# An antibody against a Spirosoma carrier domain

The surface this antibody covers is made of helices and the short loops beside them, with aromatic and aliphatic side chains set among charged ones. It belongs to a carrier domain-containing protein from Spirosoma, of which the sequence here may be a single domain. All structures and binding effects that follow come from computation, with no experimental measurement.

Target sequence: MTNYERAFQKLQQFLSRTFTLPYSTIAAYQQLQGTLGLSEWEFTEAVVVLETHFGVVLPDEALTPRLTVGELCTLVSQQAGIPNR

Starting antibody variable domains: VH: EVQLQESGPSLVKPSQTLSLTCSVTGDEDEEWFQSWIRKFPGNKLEYMGYISLFGYIIYHPSLKSRISITRDTSKNQYYLQLNSVTTEDTATYYCASRTPDVWGAGTTVTVSS VL: DIVLTQSPATLSVTPGDSVSLSCRASQSVGNRFHWYQQKSHESPRLLIKYAYYRTSGIPSRFSGSGSGTDFTLSINSVETEDFGMYFCQQGDNDEATFGGGTKLEIK

Antibody residues are marked heavy or light, and unmarked residues belong to the target. Numbering runs sequentially along each chain and follows no antibody convention. Each candidate is made from, and compared with, the parent sequence, meaning the best design up to that point.

## Around E42, R17 and the T20 loop

What does light R32F do in CDR-L1? Predicted binding is far weaker. The arginine forms a salt bridge with E42 and a hydrogen bond to the G37 backbone, while the candidate cannot be placed reliably on the target. Phenylalanine has neither a charge nor a side-chain hydrogen-bond donor, which probably makes it a poor partner for this polar site.

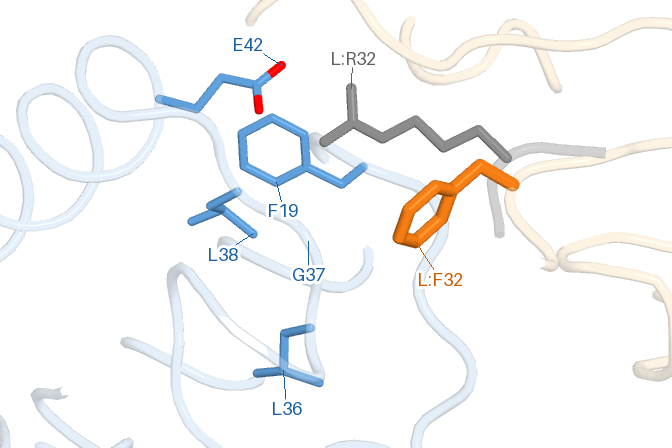
Light R32F overlaid on the parent pose near G37 and E42, with the old side chain gray, the new one orange and target residues blue. These views use one predicted model apiece and draw its polar contacts as dashes; a bond that most other predictions lack is treated as absent in the text.

How do heavy Y56G and light Y50F fare together? The predicted effect is strongly negative, and no dependable pose emerges. In the parent, heavy Y56 rests against W41, while light Y50 hydrogen-bonds to the F19 backbone and lies along F19, T20, L21 and P22. Glycine removes a whole side chain and phenylalanine removes a hydroxyl, so either could be responsible.

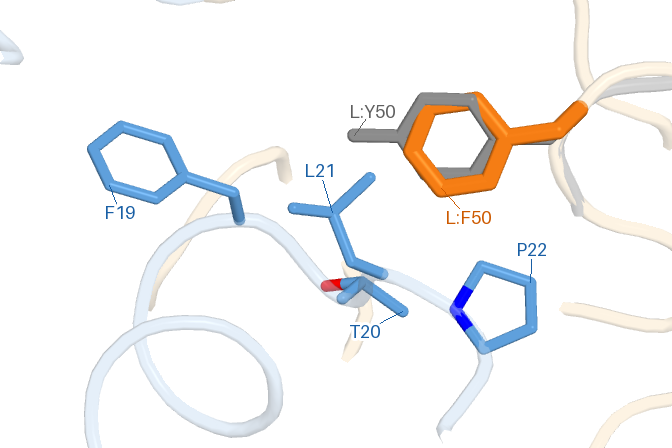
Light Y50F overlaid on the parent pose beside F19, T20, L21 and P22.

What follows from heavy D27S and heavy W32T in CDR-H1? Predicted binding is greatly reduced, leaving the antibody's placement uncertain. Heavy D27 only grazes R17 in the parent, whereas heavy W32 lies against it. Losing a broad ring that suits arginine's flat guanidinium group is a plausible cause, but a nearby negative charge disappears too, and the two effects cannot be separated.

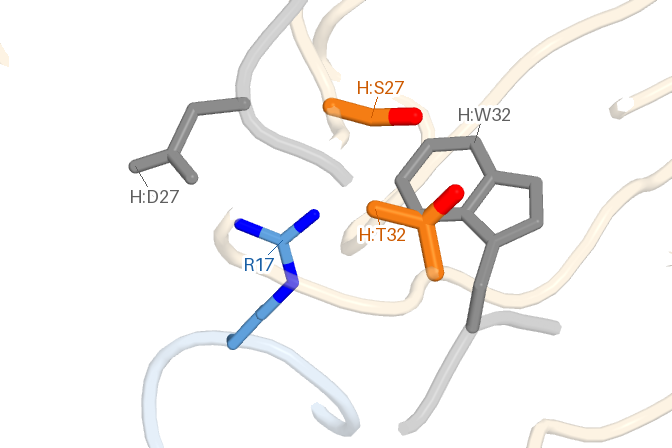
Heavy D27S and heavy W32T overlaid on the parent pose near R17.

How does CDR-H3 respond to heavy T99M? This substitution is expected to hurt badly. The threonine both touches T20 and hydrogen-bonds to it, and with methionine there is no trustworthy model of the complex. A long side chain without a hydroxyl seems ill suited to a close, polar fit.

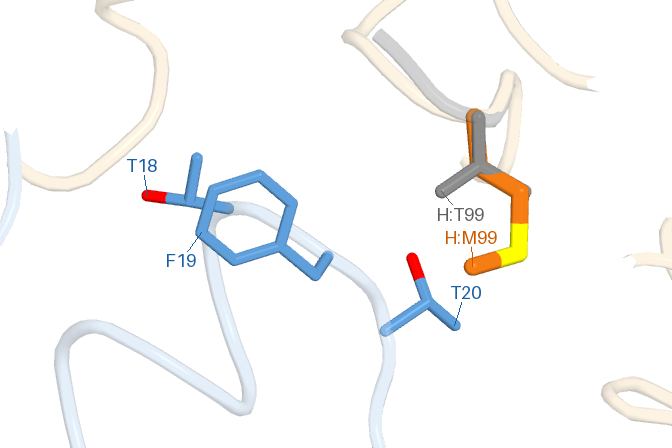
Heavy T99M overlaid on the parent pose beside T18, F19 and T20.

What about light Y50R in CDR-L2? Predicted binding is much weaker, with no reliable pose. Tyrosine offers a rigid face to the stretch from F19 to P22 and bonds to its backbone. Arginine can donate hydrogen bonds too, but it is flexible and charged, and may sit poorly on this uncharged patch.

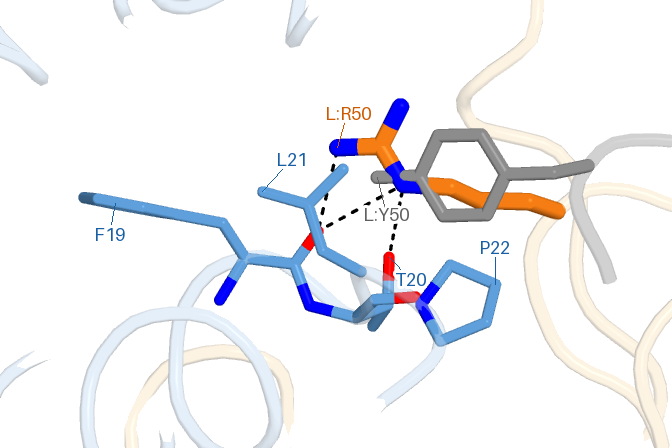
Light Y50R with F19, T20, L21 and P22.

And light Y50I at the same position? The predicted effect is again strongly negative, and the binding arrangement is unresolved. Isoleucine is hydrophobic but shorter than tyrosine and cannot make its bond to the F19 backbone. In this parent, at least, hydrophobicity alone appears insufficient.

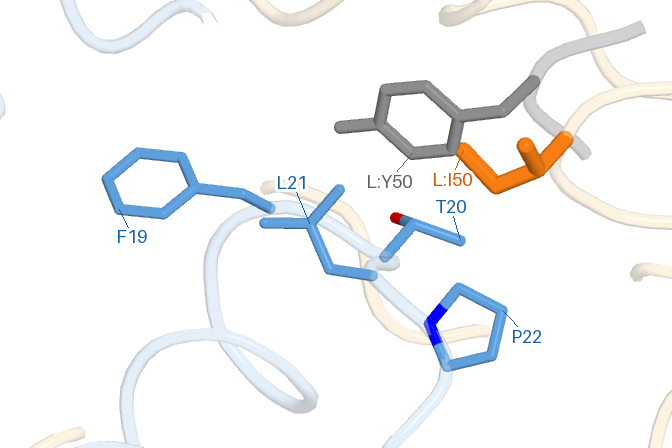
Light Y50I with F19, T20, L21 and P22.

## The heavy chain against the helices

What happens with heavy R98Y in CDR-H3? Predicted binding is stronger, and this candidate becomes the parent sequence. The arginine touches T18 and F19 and forms a salt bridge with E42. Tyrosine keeps the F19 contact, lies against E42 and hydrogen-bonds to it. A ring tipped with a hydroxyl may suit a spot where an aromatic residue adjoins an acid, especially as the parent also has light R32 to balance that acid's charge.

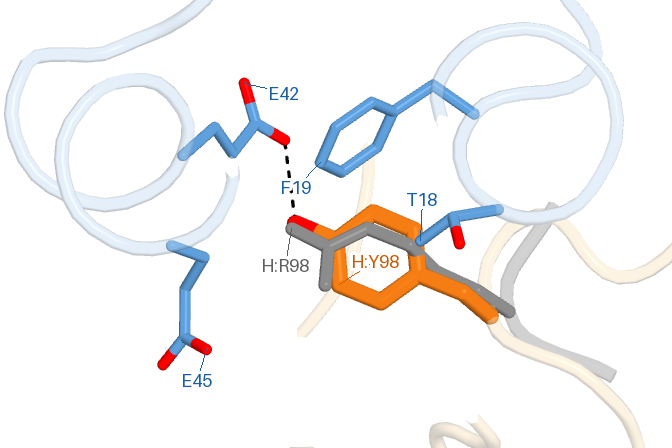
Heavy R98Y among T18, F19, E42 and E45.

What is the effect of heavy L53F in CDR-H2? Predicted binding is improved, and the substitution is carried forward. Leucine only brushes E45 and V49, and phenylalanine makes no consistent target contact in this candidate, so direct contacts do not explain the gain. Elsewhere, heavy E30 settles against R17 with a salt bridge, heavy E31 reaches F14, and heavy F54 leaves E45. The larger ring may act by adjusting the neighboring loops.

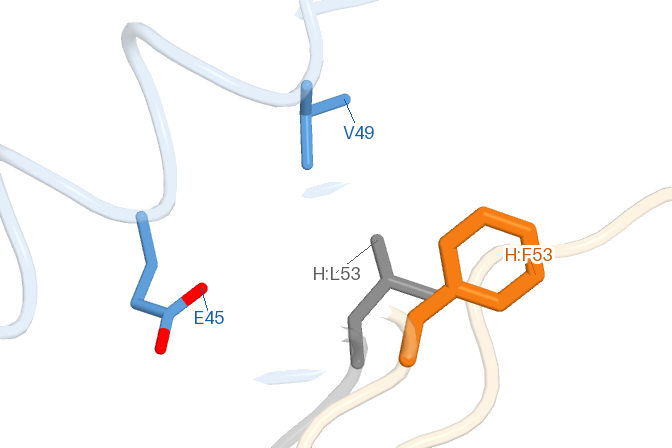
Heavy L53F near E45 and V49.

How does the pair heavy E31F and heavy Y56R perform? The predicted effect is positive, and both substitutions join the parent sequence. Heavy E31 has a salt bridge with K10 and touches F14 and V49, whereas its replacement holds no steady contact. Heavy R56 lies against W41 as the tyrosine does, a pairing that could allow a cation–π interaction.

The pose also shifts. Heavy W32 gains Q13, F14 and V49, while heavy F54 loses V49 and T52 and heavy Y98 no longer rests against E42. Tryptophan may cover the F14 and V49 patch better than glutamate, but neither substitution can be credited alone.

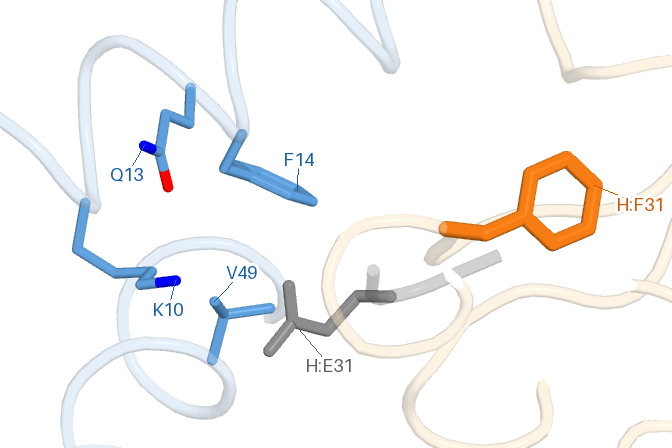
Heavy E31F near K10, Q13, F14 and V49.

What does heavy Y50K do in CDR-H2? Predicted binding drops sharply. Both the tyrosine and the lysine touch W41, so the local contacts do not account for the result. The pose moves: heavy E30 trades R17 for a salt bridge with K10, heavy D29 pairs with R17, and heavy F31 replaces heavy W32 at Q13. The tyrosine ring may help support the parent's arrangement, which new salt bridges do not seem to make up for.

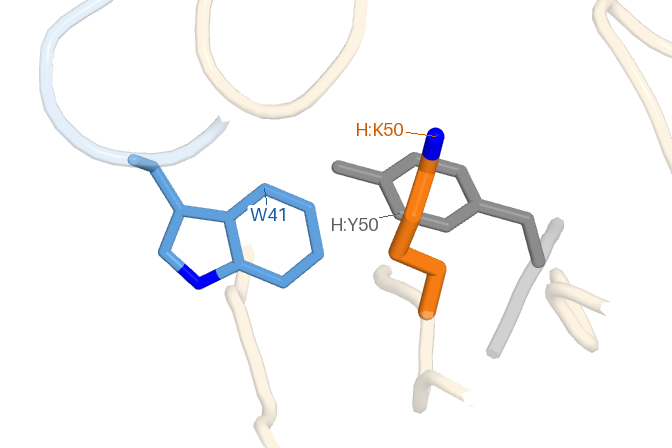
Heavy Y50K beside W41.

## From P22 to W41 and T18

What comes of combining light Y50I with light Y53Q? Predicted binding is essentially unchanged, and the parent sequence stays. Light Y50 bonds to the F19 backbone and touches T20, L21 and P22, of which isoleucine keeps only P22. Light Y53 rests on P22, which glutamine merely skims. Meanwhile, heavy D29 and heavy E30 gain backbone hydrogen bonds with K10 and R17 respectively, and heavy F54 reaches T44. Heavy Y50 and heavy Y98 lose W41, and heavy E30 stops lying against R17.

Light Y50I alone is very costly in the starting design, so its predicted effect depends on context. The altered heavy chain, light Y53Q or both may compensate here.

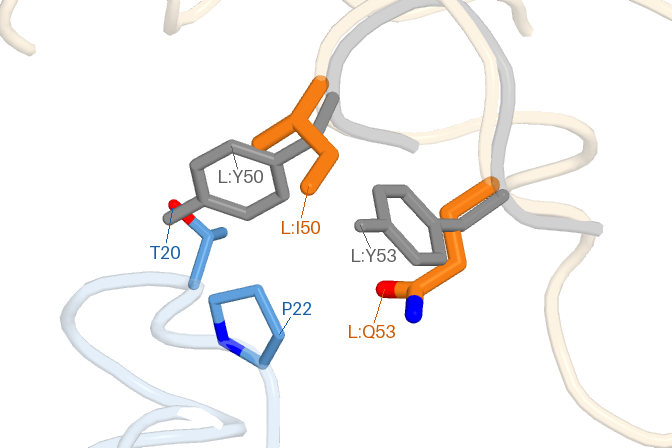
Light Y50I and light Y53Q near T20 and P22, with the parent overlaid on the candidate's pose.

How do heavy Y98G and light D94F behave together? They are expected to hurt greatly, and the complex cannot be modelled with confidence. Heavy Y98 now lies against T18, F19 and W41, while light D94, in CDR-L3, has only a glancing contact with W41. Stripping away the tyrosine ring is the likelier cause, though the added bulk on the light chain could also interfere.

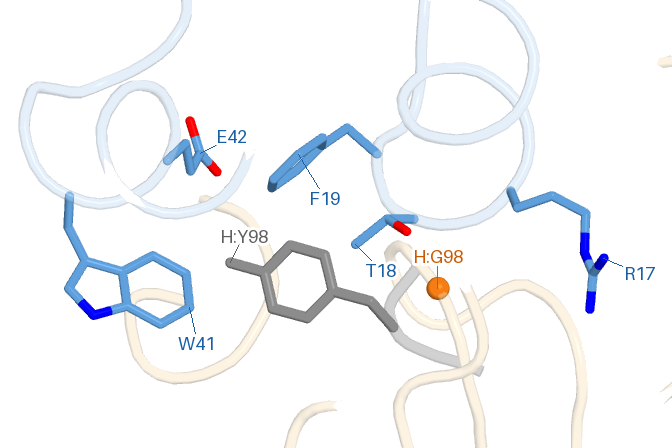
Heavy Y98G among R17, T18, F19, W41 and E42.

What does the framework substitution light K49F bring? Predicted binding is far weaker, with no settled placement. Although outside the CDRs, the lysine touches T20 and P22. Its slender, flexible chain may fit alongside this loop where a rigid ring cannot.

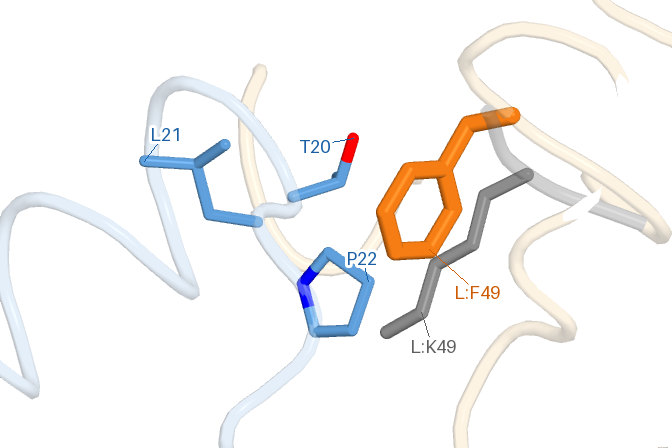
Light K49F overlaid on the parent pose beside T20, L21 and P22.

How does heavy F33N in CDR-H1 compare with the parent? The predicted effect is heavily negative, and no convincing pose remains. Phenylalanine contacts F14, T18, F19, W41 and E45, linking the two helical stretches that carry them. Small, polar asparagine probably leaves this aromatic-rich site underfilled.

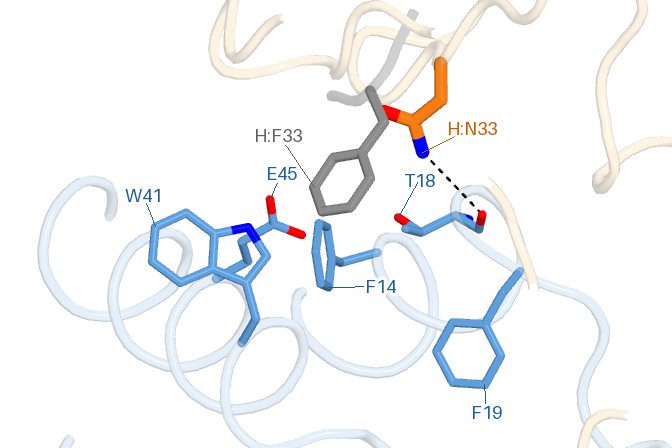
Heavy F33N among F14, T18, F19, W41 and E45.

What is the result of light R32Q? Predicted binding is greatly reduced, and the pose becomes uncertain. In the parent, arginine still joins E42 to the G37 backbone through a salt bridge and a hydrogen bond. Glutamine can donate hydrogen bonds but is shorter and neutral. Taken with light R32F, this suggests that the site needs arginine's charge, its reach or both.

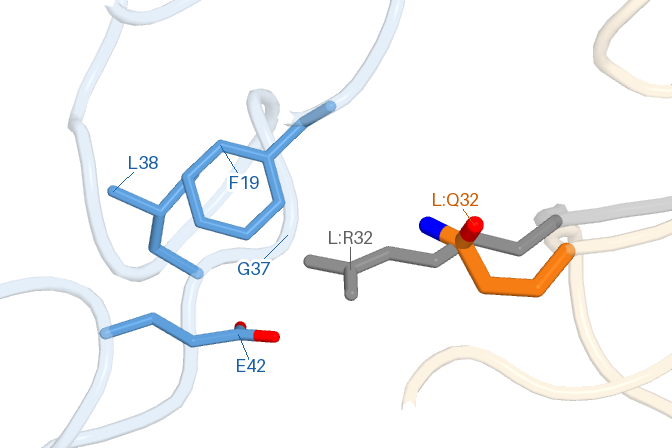
Light R32Q overlaid on the parent pose near F19, G37, L38 and E42.

What happens with light Y50D? Predicted binding is much weaker. The tyrosine's bond to the F19 backbone and its contacts with T20, L21 and P22 give way to faint contacts with F19 and L21. Heavy D101 gains a salt bridge with R17 as heavy E30 loses hold of it. Aspartate is probably too short and too polar for this loop, and unlike the tolerated isoleucine it does not keep P22.

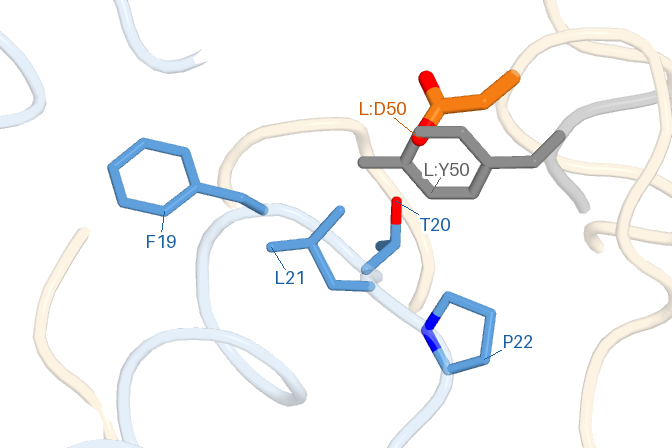
Light Y50D with F19, T20, L21 and P22.

What does heavy T99S change? It is expected to hurt severely, and the candidate has no dependable pose. Threonine hydrogen-bonds to T20 and the T18 backbone while fitting against T20. Serine retains the hydroxyl but lacks the methyl group, which may supply contact and hold the hydroxyl in position. With methionine also predicted to bind poorly, this site appears to need both polarity and a precise shape.

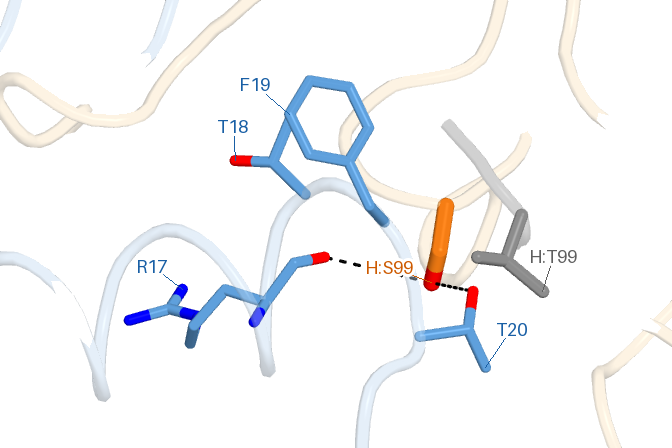
Heavy T99S near R17, T18, F19 and T20.

## The interface as a whole

The best design carries heavy E31F, L53F, Y56R and R98Y with the original light chain. Its predicted binding is far stronger than that of the starting antibody, and its interface is modelled with confidence.

Final sequence: VH: EVQLQESGPSLVKPSQTLSLTCSVTGDEDEFWFQSWIRKFPGNKLEYMGYISFFGRIIYHPSLKSRISITRDTSKNQYYLQLNSVTTEDTATYYCASYTPDVWGAGTTVTVSS VL: DIVLTQSPATLSVTPGDSVSLSCRASQSVGNRFHWYQQKSHESPRLLIKYAYYRTSGIPSRFSGSGSGTDFTLSINSVETEDFGMYFCQQGDNDEATFGGGTKLEIK

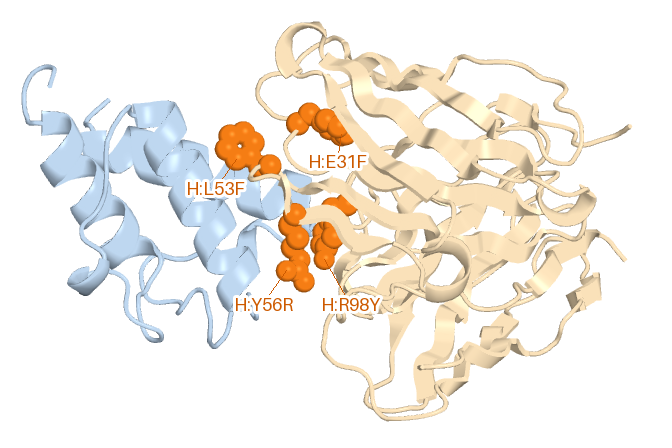
The final complex, with the target pale blue, the antibody pale orange and the side chains that differ from the start shown as orange spheres.

On the helices, the predictions favor aromatic side chains. Heavy F33 and heavy Y98 cover T18, F19 and W41, with heavy Y50 and heavy R56 also against W41. Heavy W32 spans Q13, F14, R17 and V49. In the final model, heavy F53 does reach V48, V49 and T52, and heavy F54 touches V48. Both form backbone hydrogen bonds with E45, which also bonds to heavy S52.

Around the loops, the predictions favor specific shapes and polar groups: threonine at heavy 99 for T18 and T20, arginine at light 32 for G37 and E42, and lysine at light 49 along T20 and P22. Tyrosine is the safest choice at light 50, although isoleucine is tolerated in one combination. On the nearby helix, heavy D27 and heavy E30 supply acidic partners for R17.

The predictions argue against shrinking the central aromatic residues, putting a charge at position 50 of either chain, neutralizing light R32, placing a ring at light 49, or making even a conservative change to heavy T99. They do not favor every salt bridge, since those of heavy R98 and heavy E31 are both given up on the way to stronger predicted binding.